Side-chain swaps in a nanobody against an arsenate reductase family protein

The target is an arsenate reductase family protein from Bacillota.

Target sequence: MCVYTFICYGKCSTCQKARRHLEELNVSFVVREIKEENPTVEELKEWCAMSGLPLRKFFNTSGIKYRELELSKKMDSLSDEEKLVLLASDGMLVKRPLLVSEDTVIVGYRSDVYEGLK

Starting nanobody, numbered sequentially along the chain: QWQLVESGGGLVQAGGSLRLSCTASGRSISLYIMGWYRQTAGNEREWVAFIYSSGDPTYADSVKGRFTISRDNAKNTVYLQMNSLKPEDTAVYYCARLAADERTGRVYFYWGQGTPVTVSS

In silico complex, binder last:
């Protein structure tokens, strides 16, 4: 049995679309609010490895915090440990939604990717 | 056992300068993001600046061009040079280290005790 954790920000319209899509697909999931229970360094390491994506893809590049910290300019000089600490320090820096299970990590929402979850 | 100690605060007139220092004991700061925050009574702590392990700084818009953060890893010390001070800069200034707790993987801000800065008009 596969039960996903849907990690989201409830006020985010993209997250609301993604949640509705999961419900239409009848996918089993539990909701985790990213501001209340932001990802840990260990979770991010695991998700990064499982996804095959670089850590930079886990950043919410359209976010206010990303811009305030000038991360687009700093990204290439940050160590992986610094990236992990930043992501884990503030859930508003993390790209959402995230859909995770024991063997799956989906970063962000794309409807064609979600259609593959059936 | 492990501490951050701020110093250098005080009373200064508008347009003046102060240099804050933050010295860590017990652990090296060299691999960590270090920062300064400030707090006025009844408000949450406001981010002022970070300095990354590379030495690259980043600043809040309200202090850009006036404040400079730097680090001296050999002295285990972070500095905040504050120039062109305004009454709005009056606050208690806190040094911070961002680090993951190795047991839980949660990131905590490790704070100093704070150093008060008063800028008179």
């Amino acid at each position: 049995m596969c039960v996903y954790t849907f990690i989201c920000y409830g006020k985010c319209s993209t997250c609301q679309k993604a949640r509705r899509h999961l419900e239409e697909l009848n996918v089993s999931f539990v909701v985790r609010e990213i501001k209340e229970e932001n990802p840990t360094v260990e979770e991010l390491k695991e998700w990064c490895a499982m996804s095959g994506l670089p850590l930079r893809k886990f950043f919410n590049t359209s976010g206010i915090k990303y811009r305030e910290l000038e991360l687009s300019k700093k990204m290439d000089s940050l160590s992986d440990e610094e990236k992990l600490v930043l992501l884990a320090s503030d859930g508003m820096l993390v790209k959402r939604p995230l859909l995770v299970s024991e063997d799956t990590v989906i970063v962000g929402y794309r409807s064609d990717v979600y259609e593959g979850l059936k | 056992q492990w501490q951050l100690v701020e110093s250098g605060g005080g009373l200064v007139q508008a347009g003046g300068s102060l240099r804050l220092s933050c010295t860590a004991s017990g652990r090296s700061i060299s691999l960590y993001i270090m920062g300064w925050y400030r707090q006025t009574a009844g408000n949450e702590r406001e981010w002022v600046a970070f300095i990354y392990s590379s030495g690259d700084p980043t600043y809040a818009d309200s202090v850009k061009g006036r404040f400079t953060i730097s680090r001296d890893n050999a002295k285990n010390t972070v500095y905040l040079q504050m120039n062109s001070l305004k009454p709005e800069d009056t606050a208690v200034y806190y040094c911070a280290r961002l680090a993951a707790d190795e047991r839980t993987g949660r990131v905590y801000f490790y704070w100093g005790q704070g150093t008060p800065v008063t800028v008179s008009s």

All structures and binding outcomes described here are computed predictions, not measurements.

1. Does I33->V push the nanobody's affinity up or down? Down, and a long way, according to the prediction. In the starting design, I33 of the binder's CDR1 rests against target residues E82 and L86. Valine keeps the branched, nonpolar character but is a carbon shorter, and with it the binder has no reliable placement on the target. The extra reach of isoleucine may be needed to fill this spot. The starting design remains the template, meaning the best design so far, on which the next variant is built.

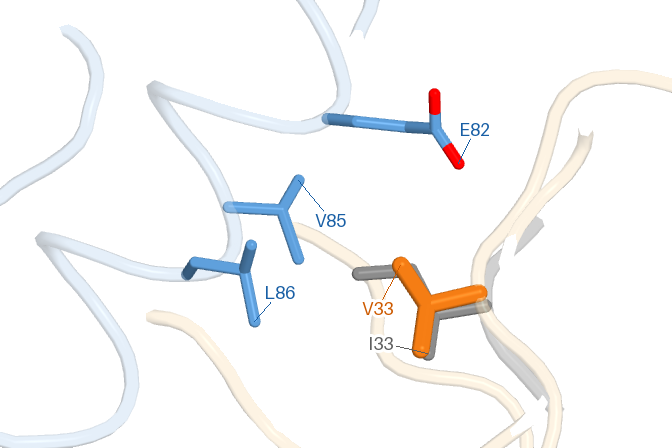
I33->V is shown beside target E82, V85 and L86, with the old side chain in gray, the new one in orange and the target's residues in blue. Here and below, any dashes link polar atoms that lie close in one sampled model; only those that persist from model to model count as bonds in the text.

2. Does I33->T sacrifice binding strength? Yes, a great deal of predicted strength is lost. Threonine branches as isoleucine does, but it is shorter and brings a hydroxyl to the place where hydrocarbon meets target E82 and L86. No dependable complex emerges, so the explanation is an inference: a polar group seems a poor substitute for the lost packing. The template is unchanged.

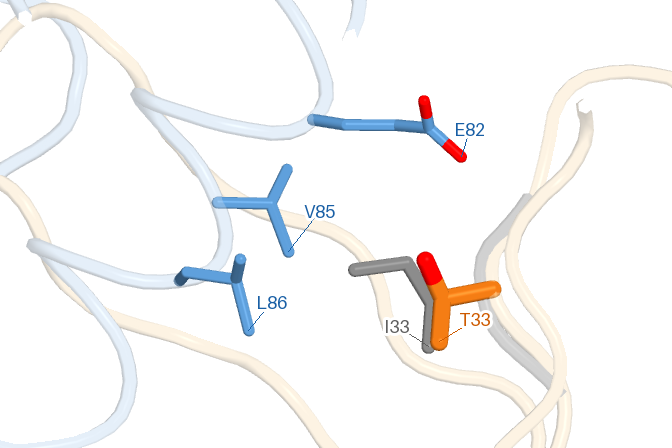
I33->T is overlaid on the template's pose, near target E82, V85 and L86.

3. Suppose there is budget only for variants that improve binding. Does Y52->K qualify? It doesn't; predicted binding falls steeply. The ring of Y52, in the binder's CDR2, lies against target L78, whereas the lysine variant cannot be placed with any certainty. A flexible, charged chain probably covers a leucine less well than a broad aromatic face does. Y52 stays.

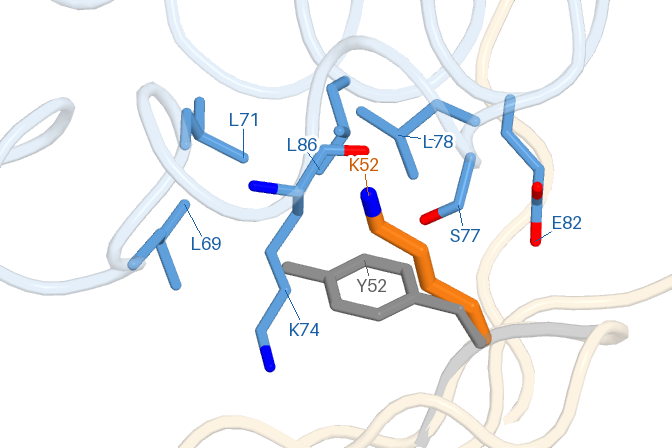
Y52->K is overlaid on the template's pose, among target residues including K74, L78, E82 and L86.

4. A quick check on P57->T: gain, loss or wash? A wash, as modelled. P57 in the binder's CDR2 hydrogen-bonds to target K74 through its backbone, and threonine makes the same bond. A main-chain contact can survive a change of side chain, which is probably why so little happens. With no clear advantage to the swap, the template keeps proline.

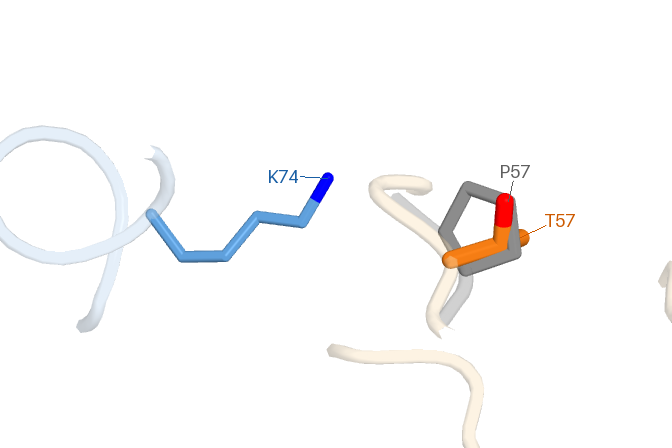
P57->T is shown with target K74.

5. How would you describe the impact of T58->M on binding? Strongly negative, the prediction says. T58 in the binder's CDR2 both nestles against target L69 and hydrogen-bonds to its backbone. With methionine, no convincing bound arrangement is found. The new side chain is longer and has no hydroxyl, so it may forfeit the bond while crowding a close approach to the target's main chain. The swap is dropped.

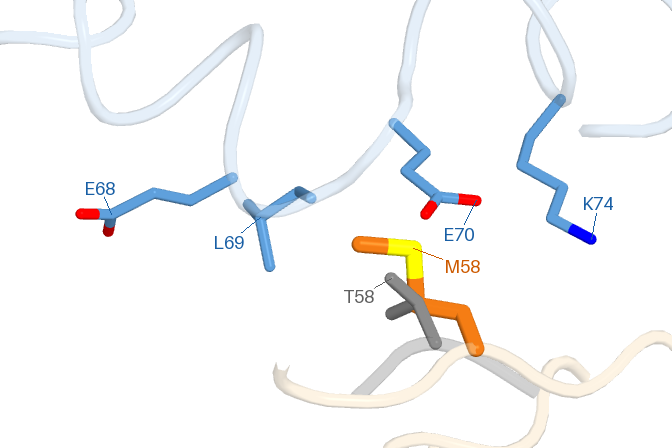
T58->M is shown near target E68, L69, E70 and K74.

6. Which way would you expect S53->P to move affinity? Sharply down, by the computed result. S53 in the binder's CDR2 hydrogen-bonds to target E82 through both its side chain and its backbone, while the proline variant has no well-defined docking. Proline lacks a hydroxyl and a backbone NH, and it restricts the shape of a loop, so it plausibly undoes the whole hold on this carboxylate. Serine is retained.

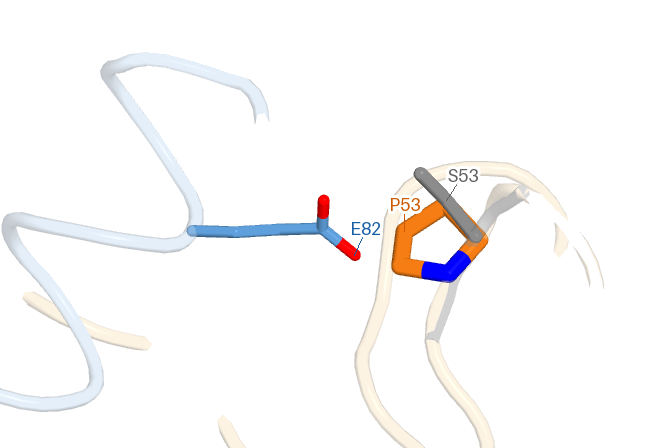
S53->P is overlaid on the template's pose, beside target E82.

7. Does R106->K cost any binding strength? No, predicted strength improves. R106 in the binder's CDR3 only grazes target N38 and T40, and lysine, which keeps the positive charge in a smaller end group, only grazes T40. These faint contacts do not explain the gain. The variant with K106 becomes the template.

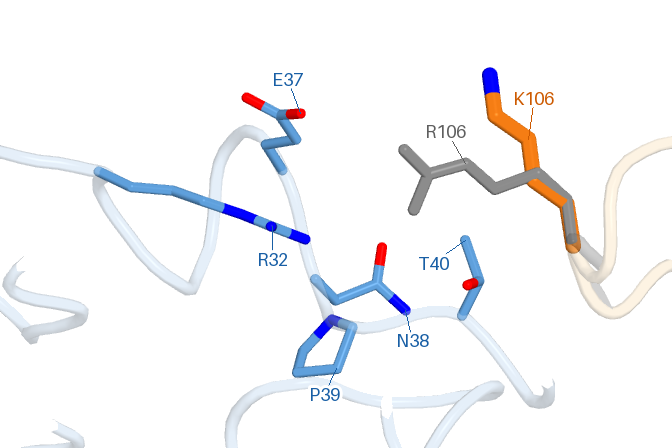
R106->K is shown near target R32, E37, N38, P39 and T40.

8. If only improvements are worth paying for, does T58->S make the cut? It does; modelled binding goes up. Serine keeps the hydroxyl, the hydrogen bond to the backbone of target L69 and the packing against that residue, shedding only a methyl group. Elsewhere, binder D56 stops leaning on target K74, and binder D61 comes near the similarly charged target E68, neither of which looks helpful. The contacts leave the gain unexplained, although the methionine result also fits a tight site that suits a small hydroxyl side chain. S58 joins K106 in the template.

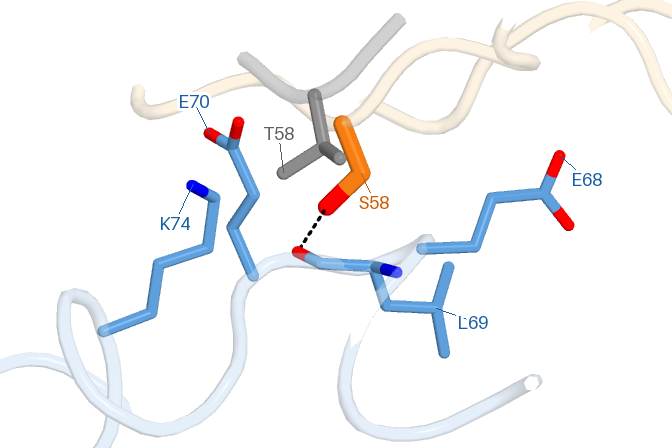
T58->S is shown near target E68, L69, E70 and K74.

9. Is I33->S a gain, a loss or a wash? A large predicted loss. Serine removes most of the hydrocarbon that binder I33 sets against target E82 and L86, and the position of the binder becomes uncertain. As with valine and threonine, the likely trouble is too little nonpolar bulk. Trimming to serine thus has opposite effects at positions 58 and 33, and I33 stays.

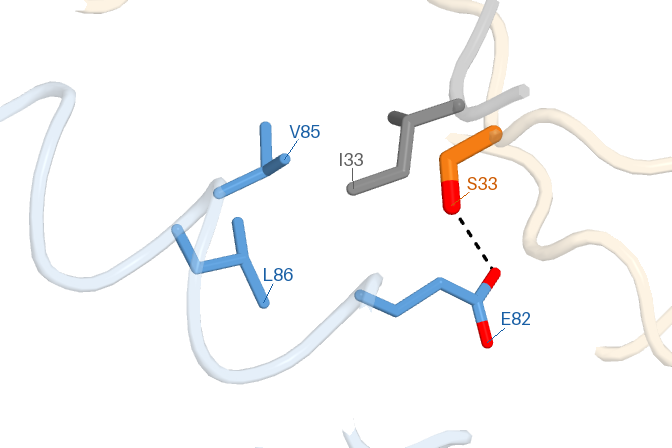
I33->S is shown beside target E82, V85 and L86.

10. What impact is D56->Y expected to have on binding? A negligible one, most likely. In the current template, D56 of CDR2 hydrogen-bonds to target S77. Tyrosine gives up that bond and instead lies against target K74 and S77. The exchange of a polar contact for some packing appears to come out about even, and the template keeps aspartate.

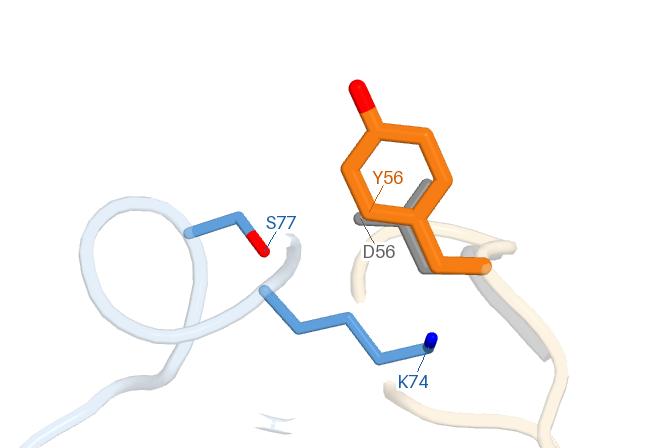
D56->Y is shown with target K74 and S77.

11. In your opinion, does Y52->F raise or lower affinity? Neither, it seems from the prediction. Binder Y52 now touches target K74, L78 and L86, and phenylalanine reaches the same residues, while binder D56 regains its contact with K74. Set beside the lysine variant, this suggests that the aromatic ring does the work and the hydroxyl is dispensable. The template continues with tyrosine.

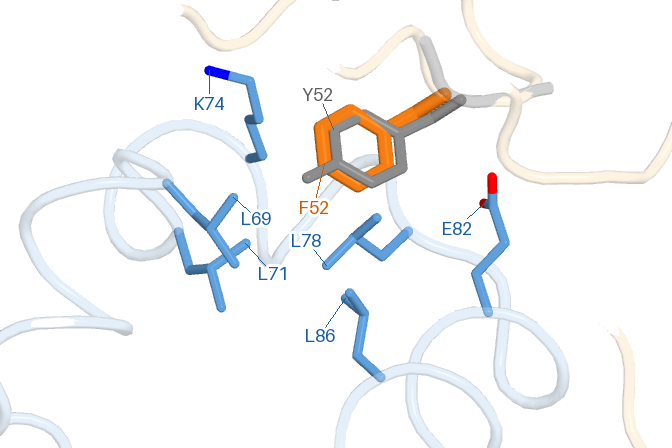
Y52->F is shown among target L69, L71, K74, L78, E82 and L86.

12. Does G105->M give up binding strength? Yes, the variant is predicted to bind more weakly. G105 in the binder's CDR3 forms a backbone-to-backbone hydrogen bond with target V41. Methionine preserves that bond and adds packing against target V41 and E42, so the contacts alone do not account for the decline. Perhaps a long, flexible, nonpolar chain is a poor match for the polar groups at the start of this target helix. More contact need not make a better design, and the swap is set aside.

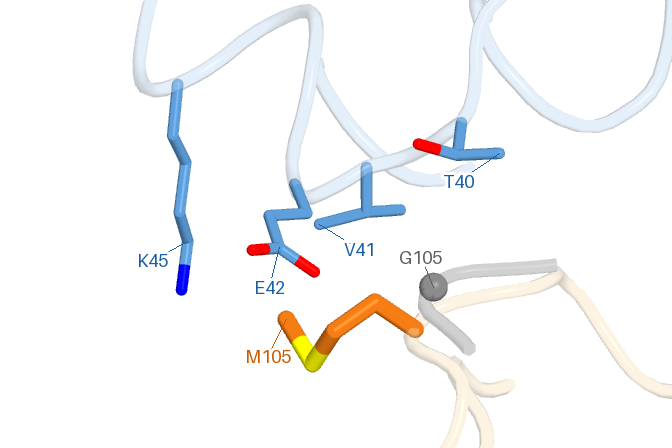
G105->M is shown near target T40, V41, E42 and K45.

13. On a budget reserved for better binders, does I33->H earn a place? It doesn't; computed binding drops far below the template's. Histidine has plenty of bulk, but its flat, polar ring is quite unlike the branched hydrocarbon that binder I33 presents to target E82 and L86. The variant yields no trustworthy complex. Together with the smaller replacements, it implies that shape and nonpolar character matter here as well as size. Isoleucine remains.

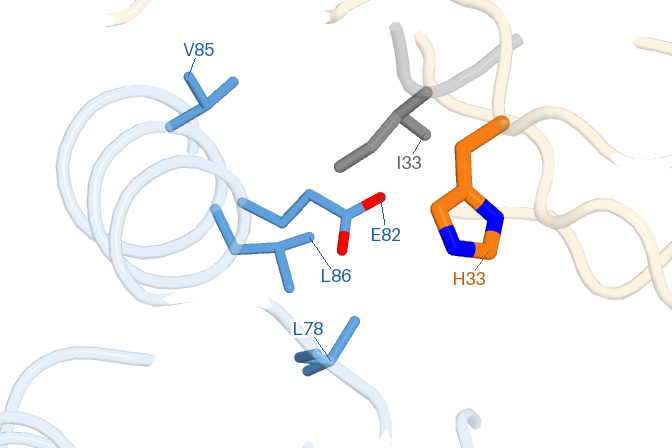
I33->H is shown beside target L78, E82, V85 and L86.

14. Another quick check, on V107->N: gain, loss or wash? A loss, and a heavy one in the prediction. V107 in the binder's CDR3 sits on a helical patch formed by target V85, A88 and S89, and with asparagine no clear binding mode is found. An amide pays a price for leaving water unless it finds new hydrogen-bond partners, and this mostly nonpolar patch probably offers too few. The template keeps valine.

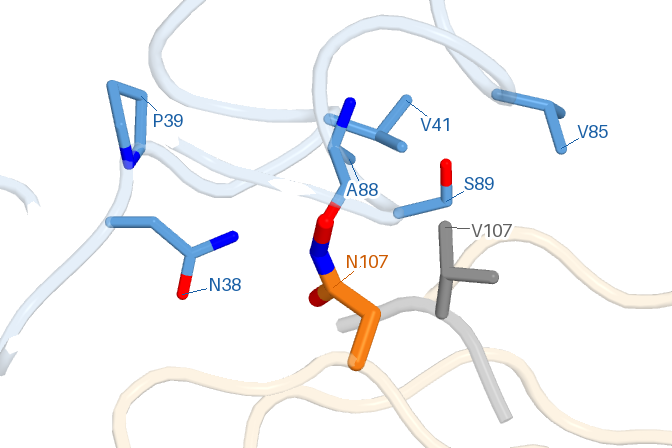
V107->N is shown among target residues including V41, V85, A88 and S89.

15. How would you describe the combined impact of P57->A, G105->T and K106->R on binding? Positive, going by the prediction. In the binder's CDR2, A57 keeps the backbone hydrogen bond that proline makes to target K74, while neighbouring D56 trades its bond to target S77 for packing against K74. In CDR3, T105 retains glycine's main-chain bond to target V41, adds hydrogen bonds to target T40 and to the backbone of V41 and E42, and fits against V41 and E42 as well. Where binder K106 merely brushes T40, the restored R106 lies against it and bonds to the backbone of target N38. The first turn of a helix exposes backbone NH groups, which threonine's hydroxyl can satisfy far better than methionine can. That is a plausible source of the gain, but the swaps arrive together and none can be credited alone. All three enter the template, alongside S58.

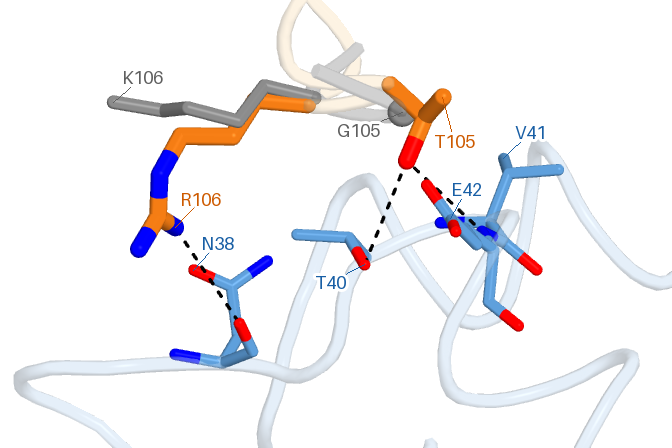
G105->T and K106->R are shown with target N38, T40, V41 and E42.

16. Does R106->S send affinity up or down? Down, by a wide predicted margin. Binder R106 reaches the backbone of target N38 and rests on T40, whereas the short serine makes no lasting contact with the target. The binder also shifts, and its T105 loses both the packing against target V41 and the bond to the backbone of E42. A long, positively charged side chain may help hold this part of CDR3 in place. That need not mean arginine in every setting, since lysine fares better in variant 7, where its neighbour is G105. R106 stays.

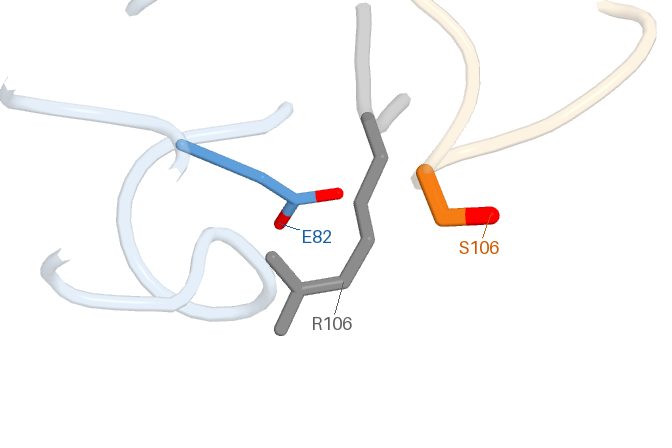
R106->S is shown with target E82, with the template overlaid on the variant's pose.

17. Do I33->T, S58->D and T104->V together sacrifice binding strength? Yes, modelled strength falls greatly, and the binder has no credible placement. In the template, I33 meets target E82 and L86, S58 bonds to and rests against target L69, and T104 in CDR3 only skims target T40. I33->T is very damaging by itself in variant 2, so it could be enough to explain the result. Aspartate at 58 would also replace a hydrogen-bond donor with a negative charge near target E68 and E70, but its effect and that of V104 cannot be separated out. None of these swaps is kept.

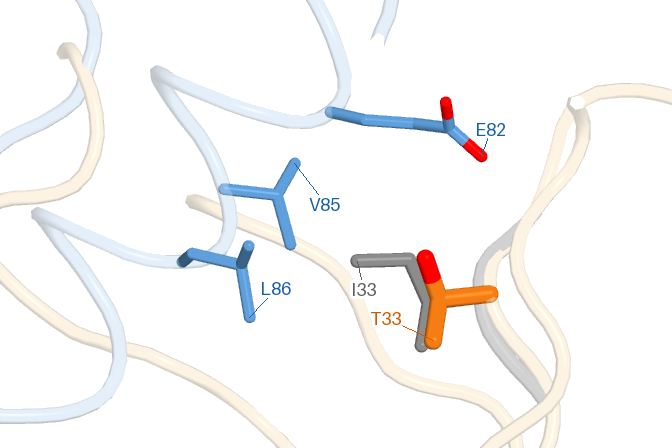
I33->T from this combined variant is overlaid on the template's pose, near target E82, V85 and L86.

The best design overall is variant 15, which differs from the start by P57->A, T58->S and G105->T, with position 106 back at its original arginine. Its interface is modelled with confidence, and it is predicted to bind far better than the starting nanobody.

Final sequence: QWQLVESGGGLVQAGGSLRLSCTASGRSISLYIMGWYRQTAGNEREWVAFIYSSGDASYADSVKGRFTISRDNAKNTVYLQMNSLKPEDTAVYYCARLAADERTTRVYFYWGQGTPVTVSS

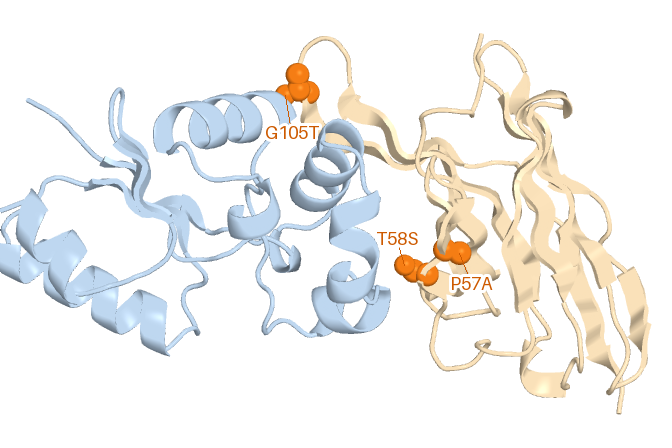
The whole final complex is shown with the target in pale blue, the binder in pale orange and the side chains that differ from the start as orange spheres.

The predictions favor a binder that covers the target's nonpolar surface from L78 to S89 with well-fitted hydrophobic side chains. That means isoleucine at 33 against target E82 and L86, tyrosine or phenylalanine at 52 against target K74, L78 and L86, and valine at 107 against target V85, A88 and S89. Binder W47 and F50 also touch target L69, binder L98 touches target V85, and binder K64 forms a salt bridge with target E70, though no variant tests these positions.

Around that surface, the predictions favor small hydroxyl side chains that make close hydrogen bonds: serine at 53 for target E82, serine at 58 for the backbone of target L69 and, as part of a combined change, threonine at 105 for target T40 to E42. Position 106 does best with a long, basic residue, while positions 56 and 57 tolerate the swaps tried. The changes to avoid are smaller or polar residues at 33, lysine at 52, proline at 53, methionine at 58 or 105, serine at 106 and asparagine at 107.